# Recognition of a Thalassospira tail protein by an antibody Fv

The target was a tail protein from Thalassospira, or possibly one domain of it.

Target sequence: MALKSPLPYGTDKTLDKITVRRPLSGDLRGVKLTQLAELDTNVLFILLPRITMPAINESHVQQLDARDALAIMQEISVNFFTE

The binder was an antibody Fv, its heavy chain (HC) and light chain (LC) each numbered sequentially.

Starting design: VH: QVQLQQSDAELVKPGASVKISCKASGYTFTDRPMHWVKQKPEQGLEWIGYILAEEDFTKYNEKFKGKATLTADKSSSTAYMQLNSLTSEDSAVYFCKMVRPRYWGQGTTLTVSS VL: DIVMTQSQKFMSTSLGNRVSVTCKASQNVKKYLAWFQQKPGQSPKTLIYSASTRHSGVPDRFTGSGSGTDFTLTINNVQSEDLAEYFCQQSIKLPLTFGGGTKLEIK

Computed backbone of the complex, before any changes:
Amino acid sequence: MALKSPLPYGTDKTLDKITVRRPLSGDLRGVKLTQLAELDTNVLFILLPRITMPAINESHVQQLDARDALAIMQEISVNFFTE
Amino acid sequence: QVQLQQSDAELVKPGASVKISCKASGYTFTDRPMHWVKQKPEQGLEWIGYILAEEDFTKYNEKFKGKATLTADKSSSTAYMQLNSLTSEDSAVYFCKMVRPRYWGQGTTLTVSS
Amino acid sequence: DIVMTQSQKFMSTSLGNRVSVTCKASQNVKKYLAWFQQKPGQSPKTLIYSASTRHSGVPDRFTGSGSGTDFTLTINNVQSEDLAEYFCQQSIKLPLTFGGGTKLEIK
């Protein structure tokens, strides 16, 4: 999925897209499904390091543009709950 | 292969309650949402809600709060929908539906007749 | 609630023809739009999800297009087994909502 704001990634690199795979049960450890259903962005700090390609850490999640964070949450929530 | 097998058609009187079942076979549904949908022949499809049985978590369409109660029995891989205080407006075909995998049950016809 | 509108209630066509079923959302639903087929006396079956992705086992003569508010299901080379009612559904926001349906008749 393309990012509206490129994400700094390592030395001299930026990410303009990341791939977010469907969470498996192991990926949801420490995640309340209610948080995911309610689009609670705090879950991204736990979940994204487990399911992104390339892998991003908490510091990268902190730097996500709010529009990108919301779009990622929506994609995960829709793919899991409604679509 | 996934199959969603719903309970048989029901004929009930106004004011009664009914509990419709949806059994998943060939797949475990408890870590996935099970949705319920109402269909009246001339009025189309209405989403009732879903249950995520693993966490005993539910979401309801506001129109069906107080009318429908979604539950599940994890050990039998069976979801349930209870409809209360039945009126003729509740006469419809009711479907259970999974999102992943994308399957629908065969439907359960409810007839509420005085 | 997001209102899904299918302006054509009935469509009639001949074998081999191309038909298009339209669906309009009252709000931007992005790509989160599904199409279902319901044959008489049967439960619905998923044809398309995410606006344009065919569900497993769906013939490639079924295509979905559009994004945002305007969506189209196109059936190429219509076959006799395509006699059905077709529904759209938005998946972006609860409550999930369906279009009113389009009944396809085949002469």

The site combined two parts of the target: loops and helices between Arg22 and Glu38, and a helix running from Gln74 to Thr82, followed by Glu83. It presented hydrophobic side chains, such as Leu33, Val78 and Phe81, among charged ones. All structures and outcomes here came from computer prediction, with no laboratory measurement.

## 1. HC R32Y, HC R100D and LC Y32H

HC Arg32 had no stable target contact, while HC Arg100 lay against the similarly charged target Arg22. LC Tyr32 rested on target Gln74 and Val78 and hydrogen-bonded to Glu75.

The modelled interaction became far weaker, and the starting design was retained. The variant could not be placed reliably on the target, so its contacts offered no explanation.

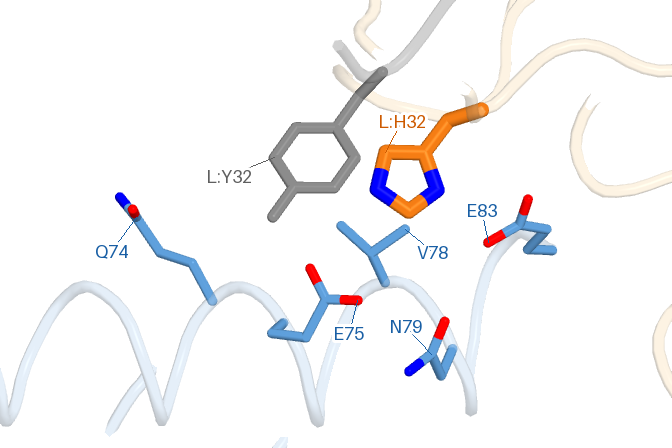
LC Y32H near target Gln74, Glu75 and Val78, with the old side chain gray, the new one orange and target residues blue. In every panel, a dashed line is a polar contact in that particular model; a bond that most other predictions lack is treated as absent in the text.

## 2. LC I92N and LC L96T

In CDR-L3, Ile92 touched target Gln74 and Leu96 touched target Thr82.

This variant was predicted to bind more weakly and was dropped. LC Asn92 only grazed target Val78, and LC Thr96 made no lasting contact. LC Lys30 lost its hydrogen bond to target Gln74, and LC Lys31 its salt bridge to target Glu75. The smaller, polar pair probably supported the helix less well.

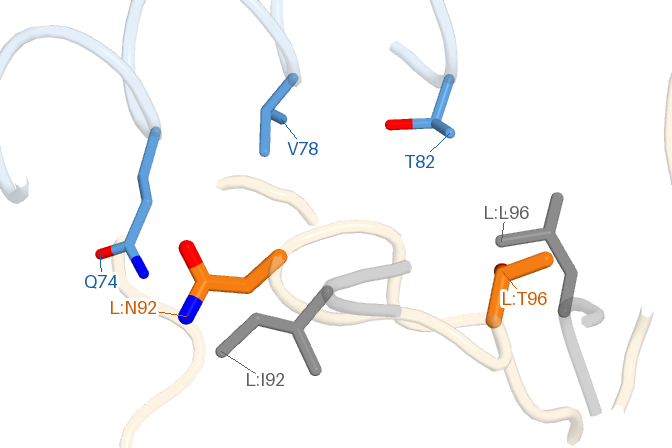
LC I92N and L96T with target Gln74, Val78 and Thr82.

## 3. HC L52V

Leu52, in CDR-H2, lay against target Leu33.

With valine, the design was predicted to bind more tightly and became the best design so far. HC Val52 kept the contact, and HC Phe57 now reached target Leu33 and Phe81, although LC Ser91 lost a hydrogen bond to the target Thr82 backbone. The shorter side chain may have let the neighbouring ring settle into this hydrophobic patch.

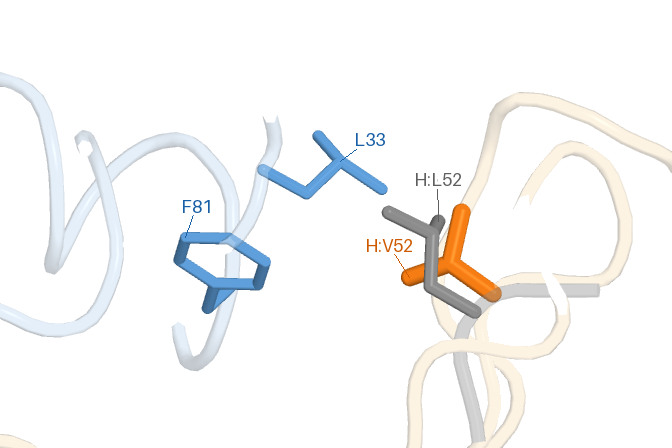
HC L52V with target Leu33 and Phe81.

## 4. LC I92L

This replacement exchanged LC Ile92, which touched target Gln74, for its isomer.

Predicted binding was essentially unchanged, and isoleucine stayed. Leucine made the same contact, suggesting that the branching of the side chain mattered little here.

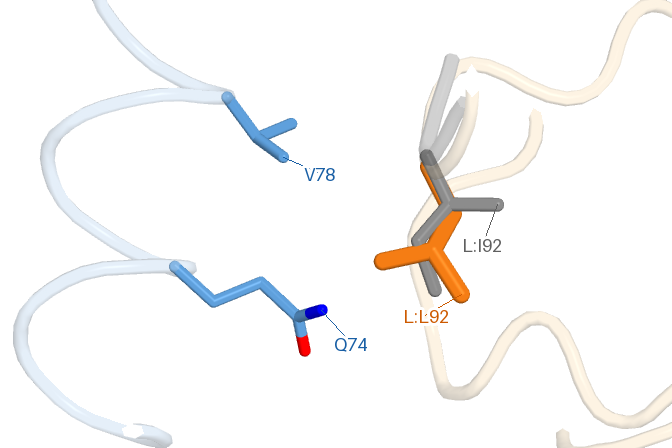
LC I92L with target Gln74 and Val78.

## 5. HC P101L, LC K30N and LC S91K

HC Pro101 had no persistent target contact, and LC Lys30 hydrogen-bonded to target Gln74. LC Ser91 touched target Thr82 and Glu83, bonding to Thr82 through its own backbone.

The modelled interaction grew stronger, and all three replacements were carried forward. HC Leu101 still made no stable contact, LC Asn30 merely brushed target Gln74, and LC Lys91 lay against target Thr82 and hydrogen-bonded to its backbone. Target Glu83 gained a backbone-to-backbone bond with HC Arg100 while losing hydrogen bonds to HC Arg102 and LC Leu33. Lysine plausibly suited this acidic end of the target, but its contribution was not isolated.

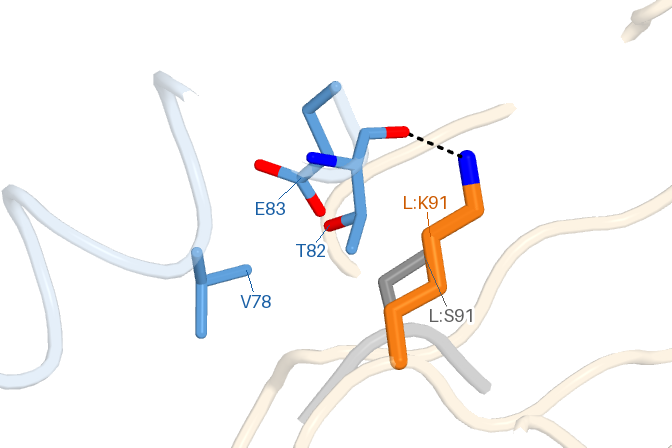
LC S91K with target Val78, Thr82 and Glu83.

## 6. HC R100L

Arg100, in CDR-H3, held its positive charge against target Arg22 and shared a backbone hydrogen bond with target Glu83.

The variant was predicted to bind about as well and was not adopted. Leucine preserved the packing and the bond, while HC Asp31 gained contact with target Ser25 and HC Val99 with target Glu83. Removing the like charge was apparently not enough on its own.

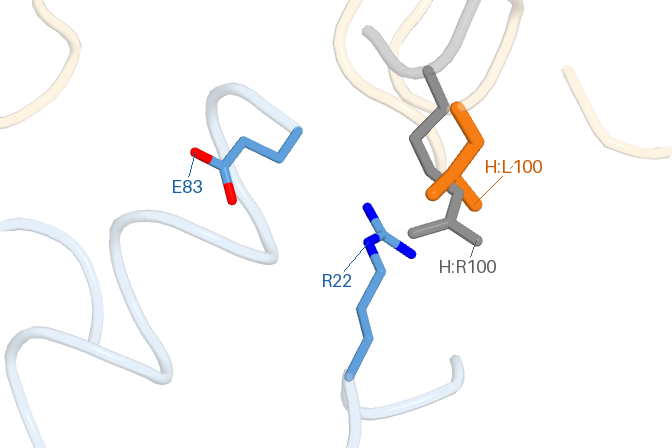
HC R100L with target Arg22 and Glu83.

## 7. HC D31L

Asp31, in CDR-H1, only skimmed target Ser25 and Phe80.

The modelled interaction hardly changed, so aspartate remained. Leucine rested against target Ser25, a small polar residue that probably offered little hydrophobic surface to bury.

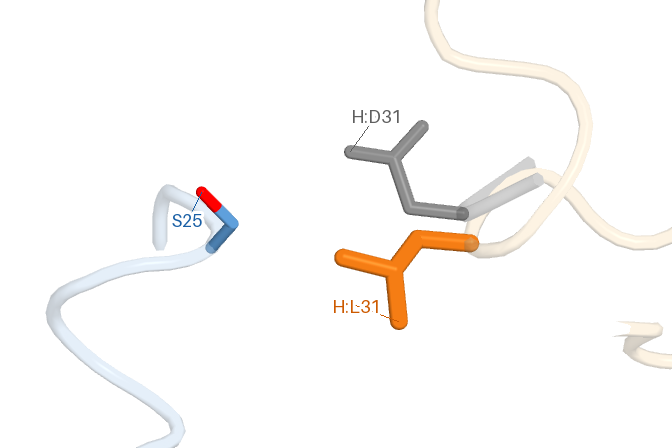
HC D31L with target Ser25.

## 8. HC E54L and HC R100L

Glu54, in CDR-H2, had no regular partner on the target. HC Arg100 still met target Arg22 and the Glu83 backbone.

This pair was predicted to bind more tightly, giving a new best design so far. HC Leu54 lightly touched target Leu28, and HC Leu100 lay against target Arg22 without the bond to Glu83. HC Asp31 contacted target Ser25 and hydrogen-bonded to its backbone, and HC Val99 reached target Glu83.

Because R100L alone had been neutral, the gain pointed to E54L, by itself or in combination. A nonpolar residue may have suited the surroundings of target Leu28 better than a carboxylate, though so faint a contact explained little.

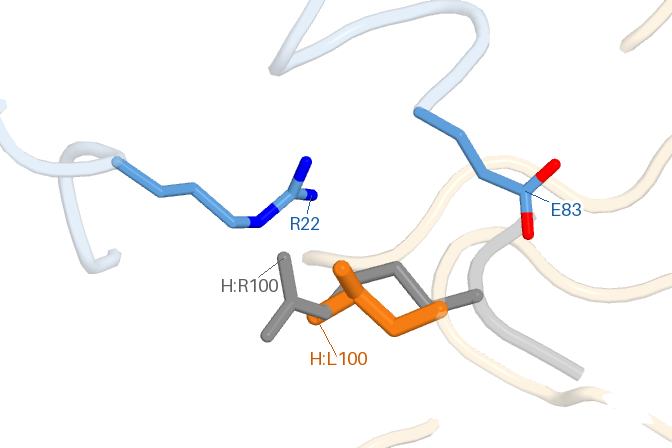
HC R100L beside target Arg22 and Glu83.

## 9. HC D31W, HC E55Y and LC K91H

HC Asp31 hydrogen-bonded to target Arg22 and Ser25. HC Glu55 touched target Leu33 and bonded to its backbone. LC Lys91 bonded to the target Thr82 backbone and by now formed a salt bridge with target Glu83.

Predicted binding was far weaker, and the variant was set aside. HC Trp31 spread over target Leu24, Ser25, Leu28 and Phe80, and HC Tyr55 touched target Leu33, but neither kept its predecessor's hydrogen bonding. LC His91 contacted target Thr82 and Glu83 without the salt bridge. Aromatic packing apparently failed to compensate for the lost polar interactions, though no single replacement could be blamed.

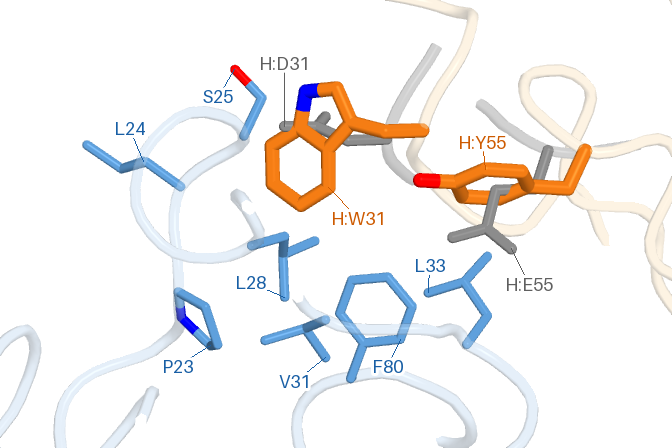
HC D31W and E55Y with target Leu24, Ser25, Leu28, Leu33 and Phe80.

## 10. HC H35V

His35, in CDR-H1, hydrogen-bonded to the backbone of target Phe81 and touched Thr82.

This single replacement made the modelled interaction far weaker and was not kept. Valine had no stable target contact. HC Val52 also lost touch with target Phe81, and HC Glu55 lost its bond to target Leu33. Histidine likely acted as an anchor that a short, nonpolar side chain could not reproduce.

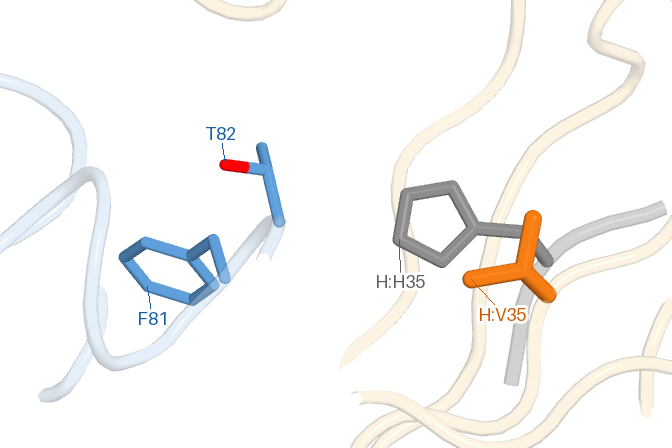
HC H35V with target Phe81 and Thr82.

## 11. HC V99Q

Val99, in CDR-H3, sat against target Thr82 and Glu83.

The variant was predicted to bind more weakly, and valine stayed. Yet glutamine hydrogen-bonded to the backbone of target Asn79, Thr82 and Glu83 and extended the packing to Phe81. These contacts did not explain the loss. Possibly, confining a flexible amide and stripping away its water cost more than the new bonds returned.

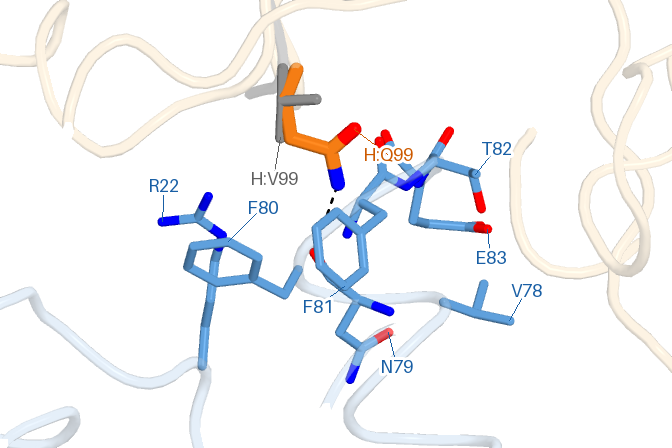
HC V99Q with target Asn79, Phe81, Thr82 and Glu83.

## 12. HC V52Y, LC Y32G and LC Y49F

HC Val52 touched target Leu33 and Phe81, and LC Tyr32 engaged target Gln74, Glu75 and Val78. LC Tyr49, in the framework, grazed target Glu83.

The modelled interaction weakened greatly, and none of these replacements was retained. HC Tyr52 met target Leu33 and Phe80, LC Gly32 lost hold of the helix, and LC Phe49 rested on target Glu83. New polar contacts appeared, including a salt bridge from HC Lys59 to target Glu38, but HC Asp31 left target Ser25 and HC Pro33 left target Phe80. Adding bulk on one chain and removing it from the other may have shifted the fit.

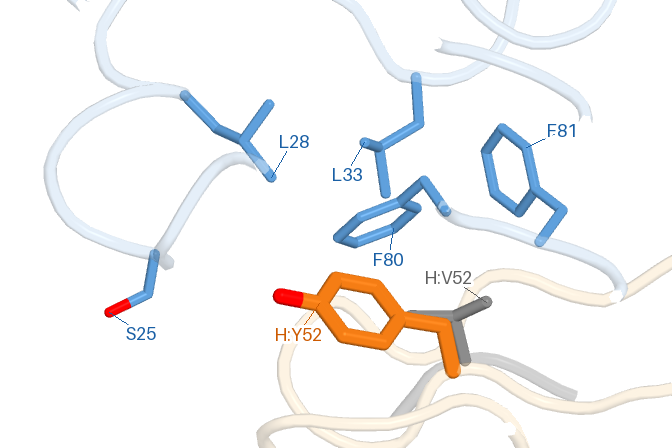
HC V52Y with target Leu33, Phe80 and Phe81.

## 13. HC E55K, HC F57L and LC Y49H

HC Glu55 bonded to the target Leu33 backbone, and HC Phe57 covered target Leu33, Thr34, Ala37 and Phe81. LC Tyr49 just reached target Glu83.

Predicted to bind far more weakly, this variant was also discarded. HC Lys55 touched target Leu33 without the hydrogen bond, HC Leu57 no longer reached target Thr34 or Ala37, and LC His49 lay against target Glu83. Both the missing acceptor and the reduced coverage could have contributed.

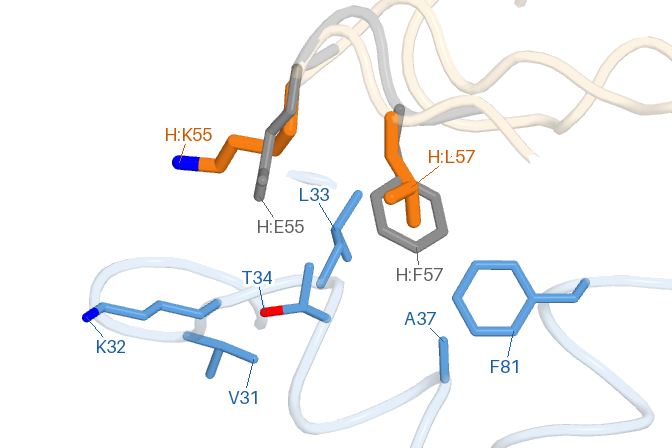
HC F57L and E55K with target Leu33, Thr34, Ala37 and Phe81.

## 14. LC Y32G

Tyr32, in CDR-L1, lay across target Gln74 and Val78 and hydrogen-bonded to Glu75.

With glycine, the modelled interaction got weaker, so tyrosine was kept. Those contacts vanished, as did the salt bridge from LC Lys31 to target Glu75, suggesting that tyrosine helped seat this loop on the helix. The loss was smaller than in variant 12, implying that the other replacements there had added to it.

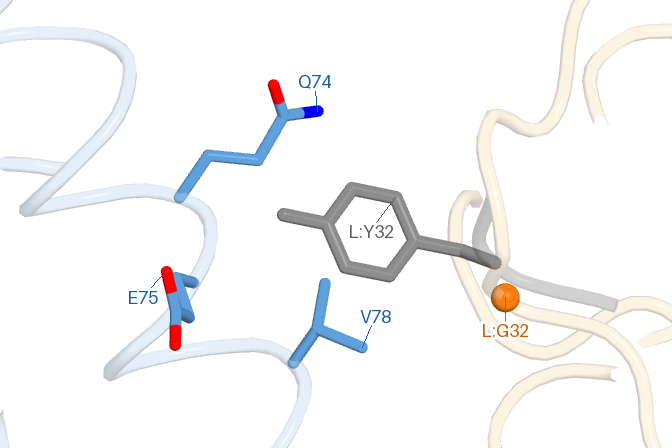
LC Y32G with target Gln74, Glu75 and Val78.

## 15. HC E55N

Glu55, in CDR-H2, both touched target Leu33 and hydrogen-bonded to its backbone.

The asparagine variant was predicted to bind more weakly and was not adopted. It kept the packing but lost the bond, as tyrosine and lysine had, while HC Leu54 gained contact with target Ser25. Glutamate probably combined the reach and the acceptor chemistry that this backbone required.

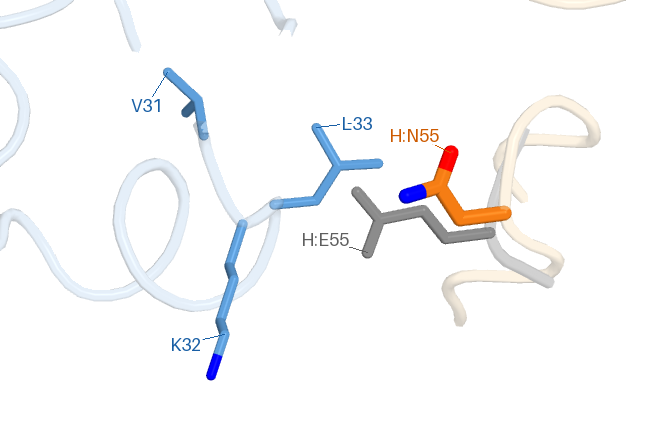
HC E55N with target Val31, Lys32 and Leu33.

## The best design and what the predictions favored

Variant 8 was the best overall, carrying HC L52V, E54L, R100L and P101L with LC K30N and S91K. Its interface was modelled with confidence, and it was predicted to bind far more tightly than the starting design.

Final design: VH: QVQLQQSDAELVKPGASVKISCKASGYTFTDRPMHWVKQKPEQGLEWIGYIVALEDFTKYNEKFKGKATLTADKSSSTAYMQLNSLTSEDSAVYFCKMVLLRYWGQGTTLTVSS VL: DIVMTQSQKFMSTSLGNRVSVTCKASQNVNKYLAWFQQKPGQSPKTLIYSASTRHSGVPDRFTGSGSGTDFTLTINNVQSEDLAEYFCQQKIKLPLTFGGGTKLEIK

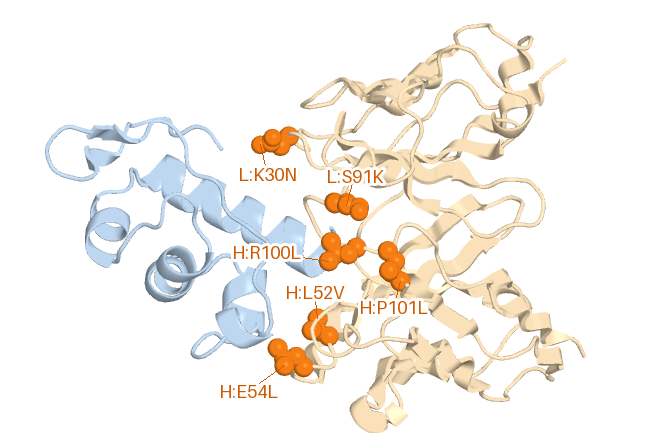
The whole final complex, with the target pale blue, the binder pale orange and side chains that differ from the start as orange spheres.

Over target Leu33 and Phe81, the predictions favored a compact hydrophobic residue at HC 52 beside the broad ring of HC Phe57. They also favored side chains able to hydrogen-bond to the target backbone, notably HC His35 to Phe81 and HC Glu55 to Leu33. Leucines at HC 54 and 100 were favored as a pair.

Along the target helix from Gln74, the preferred design used the ring and hydroxyl of LC Tyr32, with aliphatic residues at LC 92, LC 96 and HC 99. LC Lys31 and Lys91 paired with target Glu75 and Glu83, respectively, although neither was tested alone.

The predictions argued against shortening the hydrogen-bonding side chains at HC 35, HC 55 and LC 32, against making the aliphatic contacts polar, and, less certainly, against large aromatic residues at HC 31, 52 and 55. Additional contacts alone did not ensure tighter predicted binding.